Q: A lone tryptophan sits on a strand of this target, the rod shape-determining protein MreB from Campylobacterota. How does the starting antibody Fv meet it?

The target sequence is: MLSMFKTQIFYVKIRENSFNIKCIDSGENIVLDAKTPFSSKRLLIGEFEVAEKLLRSGFKKLIKGFIAPIAVKHPLELVDDKLSGVEEKIFREIALSAGARKVKLWLGDELTDQELLSV

The starting heavy and light chains are: VH: QVQLVESGGGVVQPGRSLRLSCAASGFTISTYDMHWVRQAPGKGLEWVAVMKLVGGDTDYVDSVKGRFTISRDNSKNTLYLQMNRLRAEDTAVYYCARDRVPIDLNDDKLLPNGMDVWGQGTTVTVSS VL: DIQMTQSPSSLSASVGDRVTITCRASQGISNNVGWYQQKPGKAPKRLIYAASFLQSGVPSRFSGSGSGTEFTLTISSVQPEDFVTYYCLQYYSYPFTFGGGTKVEIK

A model of the two together, with the target as the first chain:
């Protein structure tokens, strides 16, 4: 009954033209493959509006209750050792626009559910 | 399988130098904060140094500043600790460890989780 | 620098006892506390992170609590393998600092 006030955590894995979103609390997982490409040869997010709209559609399916989720973003492709400041801002703005209240970035190994609960 | 293996320890006289290595397998060291921690014989744990994933920034415990240098070679997936002008009080087992550090993009803060994986250690003895 | 005052420095317990170890920080450190177990001659092993989250693979008899300046590690029913040394770590700001350690000894 109190689940409507619980903050959800979405683990967002990003590959070329694809989002894999897992709601850690429920275990729900969706894969969103873009029909219109949002990646370019150099940037994982090259088309902001296309990526934002796709991510929003996924968040809309997964958000339950009144508290906007925390998004943990994990780009898995087209990312060298670190992101540029422009890339970080794009990741932030897309997730906020899609409905997250807080956005965290991770570039290491894939995180387990338990590791994600401590964000 | 995630693993850290330290090497390069030994017995040296005061004033001499050693370089420690920490070989990582199962993960990419440049995507984690990497640390050195030491433990003098019969004593507790002391944090020594960090190589941060963001910008390659470093930090050190005051007692080693100017003498120790942490570095990494991403092509070898290896962390190093160059220890110059060694003193008797540097005698310890030296561990490397990693820290998972997500970035809070709302305020650009680093979010350390604390050291989760440790190597088995390498012993440095500084004596005449 | 943030000081971590760990107490007690040692304690004696029988198998099955509840054991409580505390760390006090010299300033507020949110929940940026880890707890580590160290067996003689071995590297430390993380038990708890973020004050209260159990590391994967760690028995559920271990738990952590606290926030701000006071933190506790609890072993609900101590087992023979738990008679070793424990450390807290603050990772709120550099330099990271450990508590002085607590040796748990068999009574």
């Amino acid at each position: 009954m109190l689940s409507m006030f619980k903050t959800q955590i979405f683990y967002v894995k990003i590959r070329e033209n694809s989002f894999n979103i897992k709601c850690i609390d429920s275990g729900e997982n969706i894969v969103l493959d873009a029909k219109t490409p949002f990646s370019s040869k150099r940037l994982l997010i090259g088309e902001f509006e296309v990526a934002e709209k796709l991510l929003r559609s996924g968040f809309k399916k997964l958000i339950k209750g009144f508290i906007a989720p925390i998004a943990v973003k994990h780009p898995l492709e087209l990312v060298d050792d670190k992101l540029s400041g422009v890339e970080e801002k794009i990741f932030r703005e897309i997730a906020l626009s899609a409905g997250a209240r807080k956005v965290k970035l991770w570039l290491g190994d894939e995180l387990t559910d338990q590791e994600l609960l401590s964000v | 399988q995630v693993q850290l293996v330290e090497s390069g320890g030994g017995v040296v006289q005061p004033g001499r130098s050693l370089r420690l290595s920490c070989a990582a397998s199962g993960f990419t060291i440049s995507t984690y904060d990497m640390h050195w921690v030491r433990q003098a014989p019969g004593k507790g744990l002391e944090w020594v140094a960090v190589m941060k994933l963001v910008g390659g920034d470093t930090d050190y415990v005051d007692s080693v500043k100017g003498r120790f240098t942490i570095s990494r070679d991403n092509s070898k997936n290896t962390l190093y600790l160059q220890m110059n002008r060694l003193r008797a009080e540097d005698t310890a087992v030296y561990y490397c460890a990693r820290d998972r550090v997500p970035i809070d993009l709302n305020d650009d803060k680093l979010l350390p989780n604390g050291m989760d994986v440790w190597g088995q250690g390498t012993t440095v003895t500084v004596s005449s | 620098d943030i000081q971590m005052t760990q107490s007690p420095s040692s304690l004696s317990a029988s198998v099955g006892d509840r054991v409580t170890i505390t760390c006090r920080a010299s300033q507020g450190i949110s929940n940026n506390v880890g707890w580590y177990q160290q067996k003689p001659g071995k590297a430390p092993k993380r038990l708890i992170y973020a004050a209260s989250f159990l590391q994967s693979g760690v028995p559920s008899r271990f738990s952590g609590s606290g926030s701000g300046t006071e933190f506790t590690l609890t072993i609900s029913s101590v087992q023979p393998e738990d008679f070793v040394t424990y450390y807290c770590l603050q990772y709120y700001s550099y330099p990271f600092t450990f508590g002085g350690g607590t040796k748990v000894e068999i009574k």

A: Numbering sequentially along each chain, it is target W106, and heavy Y32, R100 and P102 lie against it. CDR-H3 runs along that strand, while the light chain meets target Q114, L117 and S118. All structures and binding outcomes here are computed rather than measured.

Q: Heavy D107, in CDR-H3, has no lasting contact with the target. How is binding affected by D107E?

A: Positively, in the prediction, so it enters the working design. The longer glutamate finds no steady partner either, leaving the gain unexplained.

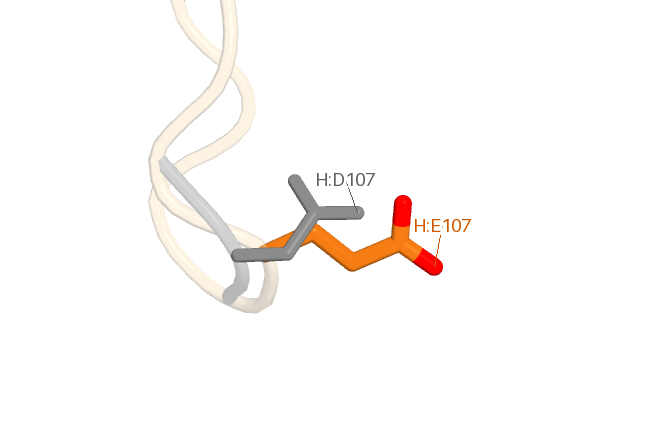
Heavy D107E, with the old side chain gray and the new one orange; target residues, blue in close-ups, are too distant to appear. The close-ups each come from a single predicted structure, whose polar contacts are dashed; only those that persist from model to model count as bonds in the text.

Q: Heavy Y32, in CDR-H1, rests on target W106 and hydrogen-bonds to target D109, including its backbone. True or false: Y32D binds less tightly than the working design.

A: True, the predicted loss is large, and tyrosine stays. The aspartate cannot be placed reliably. Losing the ring and bringing a negative charge near target D109 probably both hurt.

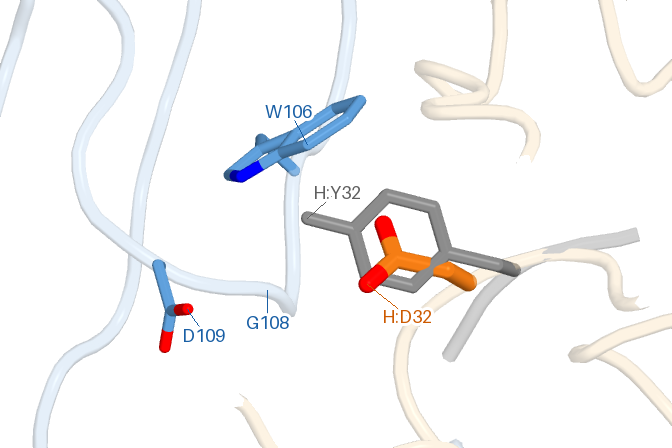
Heavy Y32D with target W106, G108 and D109.

Q: Heavy G55, in CDR-H2, makes no steady contact. Does G55F gain or lose affinity?

A: It loses a great deal of predicted affinity and is set aside. The ring only grazes target K82, and heavy R100 stops packing against target E115. The loop may need glycine's small size or flexibility.

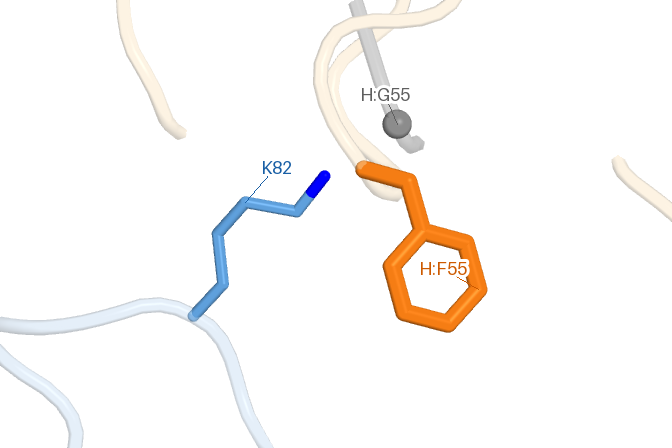
Heavy G55F with target K82.

Q: Light F53, in CDR-L2, lies against target L117 and S118. Would skipping F53I mean missing a better binder?

A: No, modelled binding declines, so phenylalanine remains. Isoleucine contacts target Q114 and S118 but gives up L117, which a flat ring may cover better than a branched side chain.

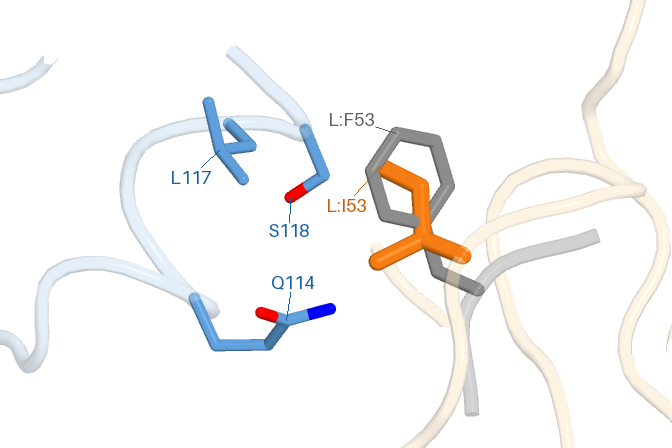
Light F53I with target Q114, L117 and S118.

Q: Next door, light L54 hydrogen-bonds through its backbone to target Q114. Is the effect of L54M positive, negative or null?

A: Essentially null, as computed, and leucine stays. The bond persists, as is reasonable for one that does not use the side chain.

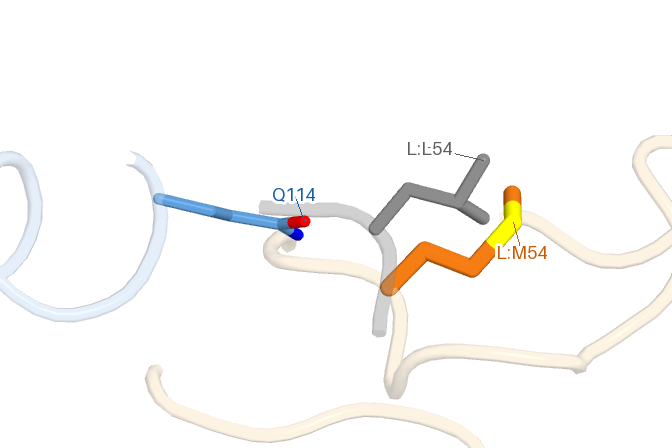
Light L54M with target Q114.

Q: Heavy P102, in CDR-H3, just brushes target L105 and W106. Is P102F worth pursuing?

A: Yes, it is predicted to bind better and joins the working design. Phenylalanine nestles against target V72, W106, L111 and V119, apparently filling a hydrophobic patch that proline hardly reaches.

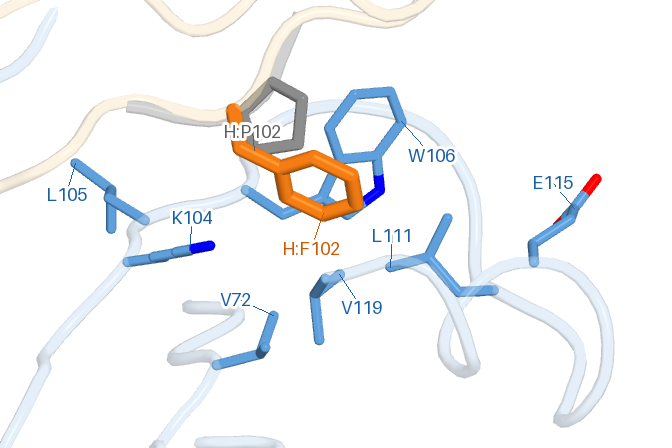
Heavy P102F with target V72, L105, W106, L111 and V119.

Q: With heavy F102 now on that patch, what does F102N do to binding?

A: It weakens predicted binding sharply, so phenylalanine is retained. No dependable pose emerges, but a small polar amide is presumably a poor substitute for a ring among nonpolar side chains.

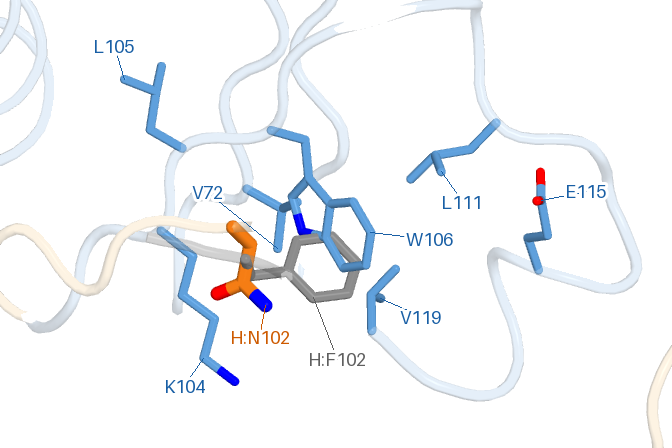
Heavy F102N with target V72, W106, L111 and V119.

Q: Heavy L105, in CDR-H3, sits against target E88, F91, R92, V103 and L105, and its backbone hydrogen-bonds to R92 and V103. True or false: L105F binds less tightly.

A: True, by a wide predicted margin, and leucine stays. The new arrangement is uncertain. This space between helix and strand may be too tight for a rigid ring, which could also disturb the backbone bonds.

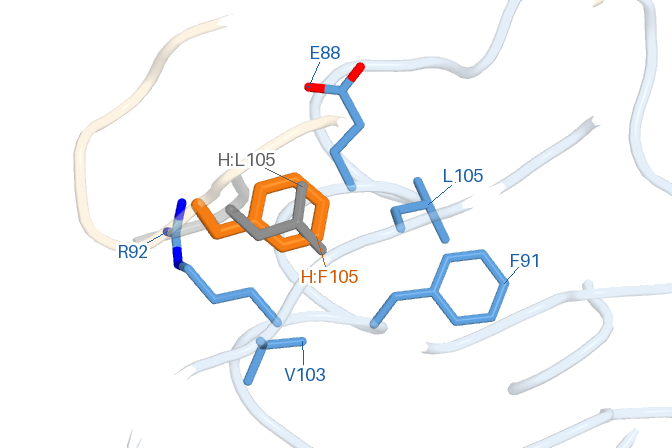
Heavy L105F with target E88, F91, R92, V103 and L105.

Q: Heavy S30, in CDR-H1, has no regular partner on the target. Does S30T gain or lose affinity?

A: Neither; computed affinity is about the same, and the mutation is not kept. Threonine merely skims target D81, probably too lightly to matter.

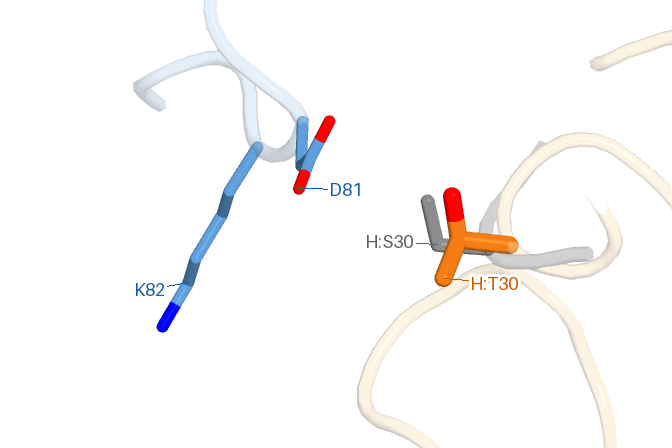
Heavy S30T with target D81 and K82.

Q: Heavy D104, in CDR-H3, forms a salt bridge with target K102 in the starting design, but now only grazes target V103. Would omitting D104K mean missing a better binder?

A: No, predicted binding falls steeply, so aspartate remains. Lysine's placement is unresolved, though a positive charge may be repelled by target K102 and K104.

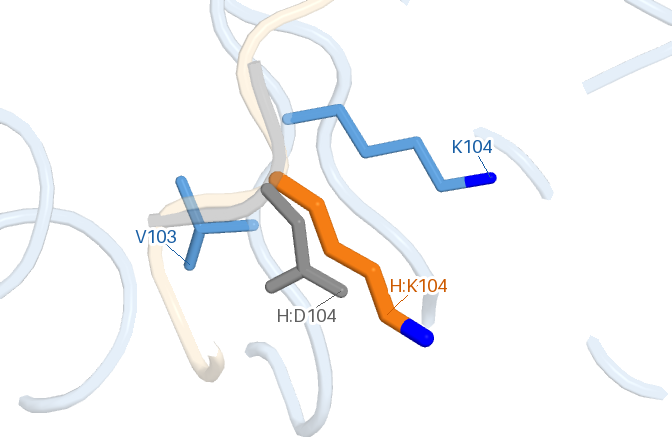
Heavy D104K with target V103 and K104.

Q: Heavy R100, in CDR-H3, contacts target W106, L111 and E115, forming a salt bridge with the glutamate. Is the effect of R100S positive, negative or null?

A: Positive, by prediction, and it is carried forward. Serine touches only target W106. Heavy Y32 gains contact with target G108 and a hydrogen bond to the D109 backbone, while light Y49 loses its hold on target Q114 and S118. Removing bulk may let the heavy loops settle, but the contacts alone do not explain the gain.

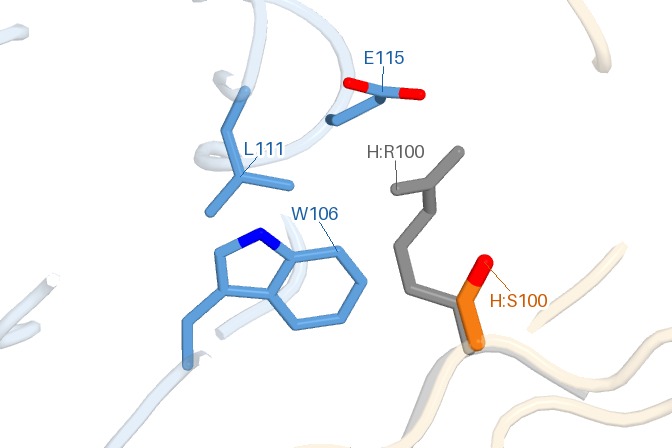
Heavy R100S with target W106, L111 and E115.

Q: Light F53 still rests on target L117 and S118. Is F53Y worth pursuing?

A: Not for binding, which is modelled as roughly unchanged, so phenylalanine stays. Tyrosine keeps both contacts, and light Y49 regains its hydrogen bond to the target Q114 backbone. The shared ring seems to be what counts.

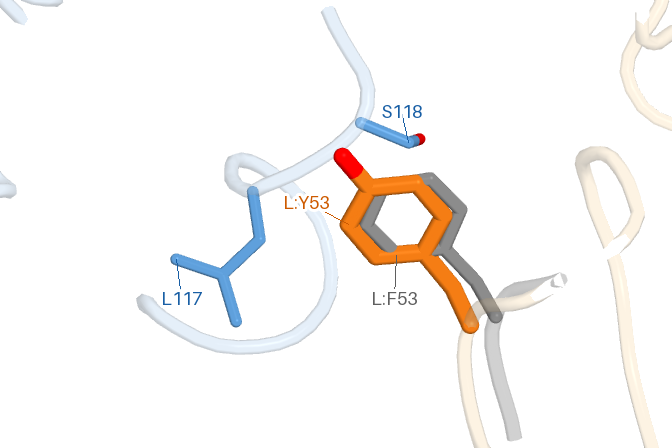
Light F53Y with target L117 and S118.

Q: Heavy L111, in CDR-H3, leans on target K104. How is binding affected by L111D?

A: Predicted binding improves, and the working design takes the mutation. Aspartate forms a salt bridge with target K104, likely suiting the charged lysine better than leucine does. Other gains may contribute: heavy Y32 hydrogen-bonds to target D109, heavy F102 reaches target K104, and heavy I103 meets target L107.

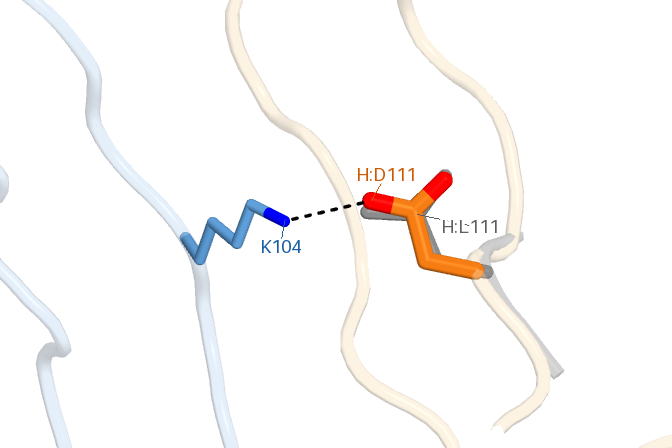
Heavy L111D with target K104.

Q: Heavy T31, in CDR-H1, touches target L107. True or false: T31Y binds less tightly.

A: False; expected binding is roughly equal, and threonine remains. Tyrosine keeps target L107 and adds D81, but that extra contact apparently brings little.

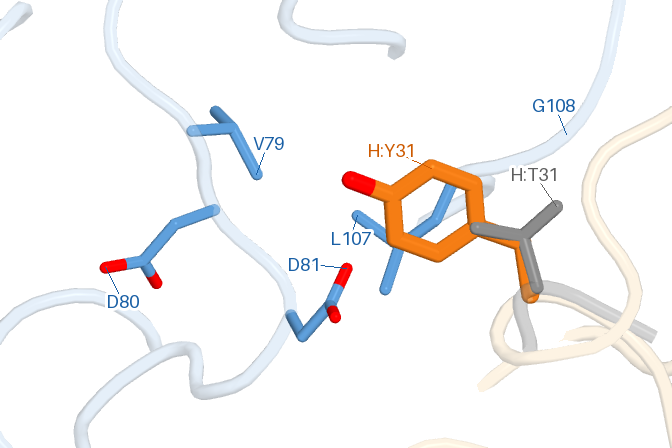
Heavy T31Y with target V79, D80, D81, L107 and G108.

Q: Back at light F53, against target L117 and S118, does F53K gain or lose affinity?

A: It loses predicted affinity and is not adopted. Lysine scarcely reaches target L117 and loses S118. Together with isoleucine and tyrosine, this suggests a preference for an aromatic ring.

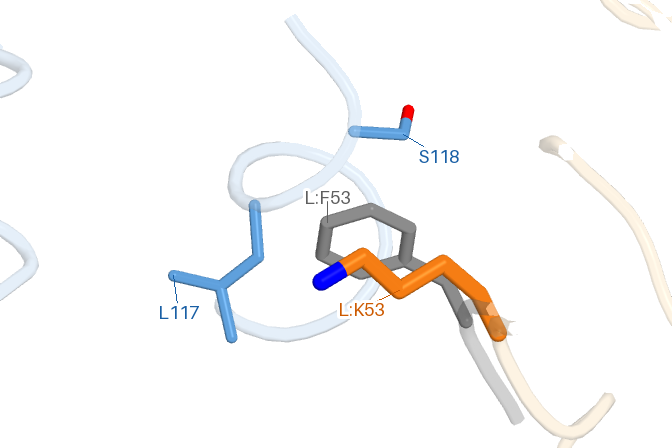
Light F53K with target L117 and S118.

Q: Heavy D57, in CDR-H2, lacks any stable target contact. Would passing over D57K mean missing a better binder?

A: No, it is predicted to bind about the same, and aspartate stays. Lysine also finds no lasting partner, which probably explains why the charge reversal is tolerated.

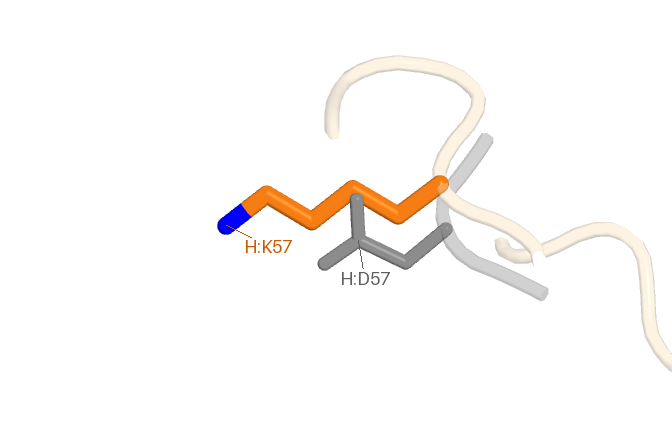
Heavy D57K, with no target residue near enough to be drawn.

Q: Which design comes out best overall?

A: The one carrying heavy R100S, P102F, D107E and L111D. It is predicted to bind far better than the starting design, with a confidently modelled interface.

Its sequence is: VH: QVQLVESGGGVVQPGRSLRLSCAASGFTISTYDMHWVRQAPGKGLEWVAVMKLVGGDTDYVDSVKGRFTISRDNSKNTLYLQMNRLRAEDTAVYYCARDSVFIDLNEDKLDPNGMDVWGQGTTVTVSS VL: DIQMTQSPSSLSASVGDRVTITCRASQGISNNVGWYQQKPGKAPKRLIYAASFLQSGVPSRFSGSGSGTEFTLTISSVQPEDFVTYYCLQYYSYPFTFGGGTKVEIK

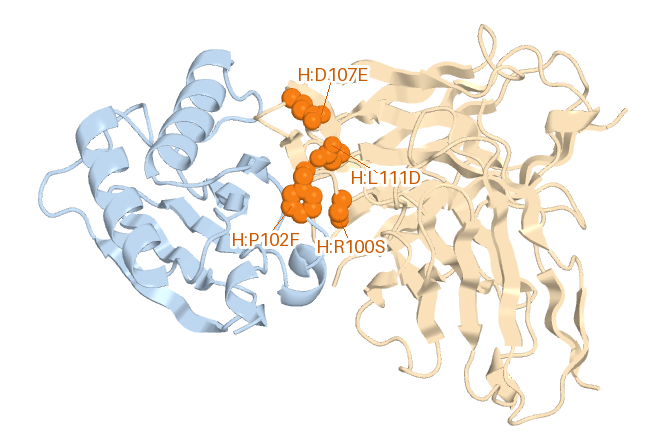
The whole final complex, with the target pale blue, the binder pale orange and the side chains that differ from the start as orange spheres.

Q: So what does this target want from a binder?

A: The predictions favor a CDR-H3 lying along the target strand, held to its backbone by hydrogen bonds from heavy I103, L105 and N106. Around target W106, they favor tyrosine at heavy 32, phenylalanine at heavy 102, and the small serine over arginine at heavy 100. Leucine suits heavy 105, aspartate at heavy 111 pairs with target K104, and an aromatic ring at light 53 covers target L117 and S118. Glutamate is preferred at heavy 107, for no visible reason.

They disfavor trading the rings at heavy 32 or 102 for small polar groups, or the one at light 53 for isoleucine or lysine. They also argue against a bulky phenylalanine at heavy 55 or 105, and against a positive charge at heavy 104, near the target's lysines.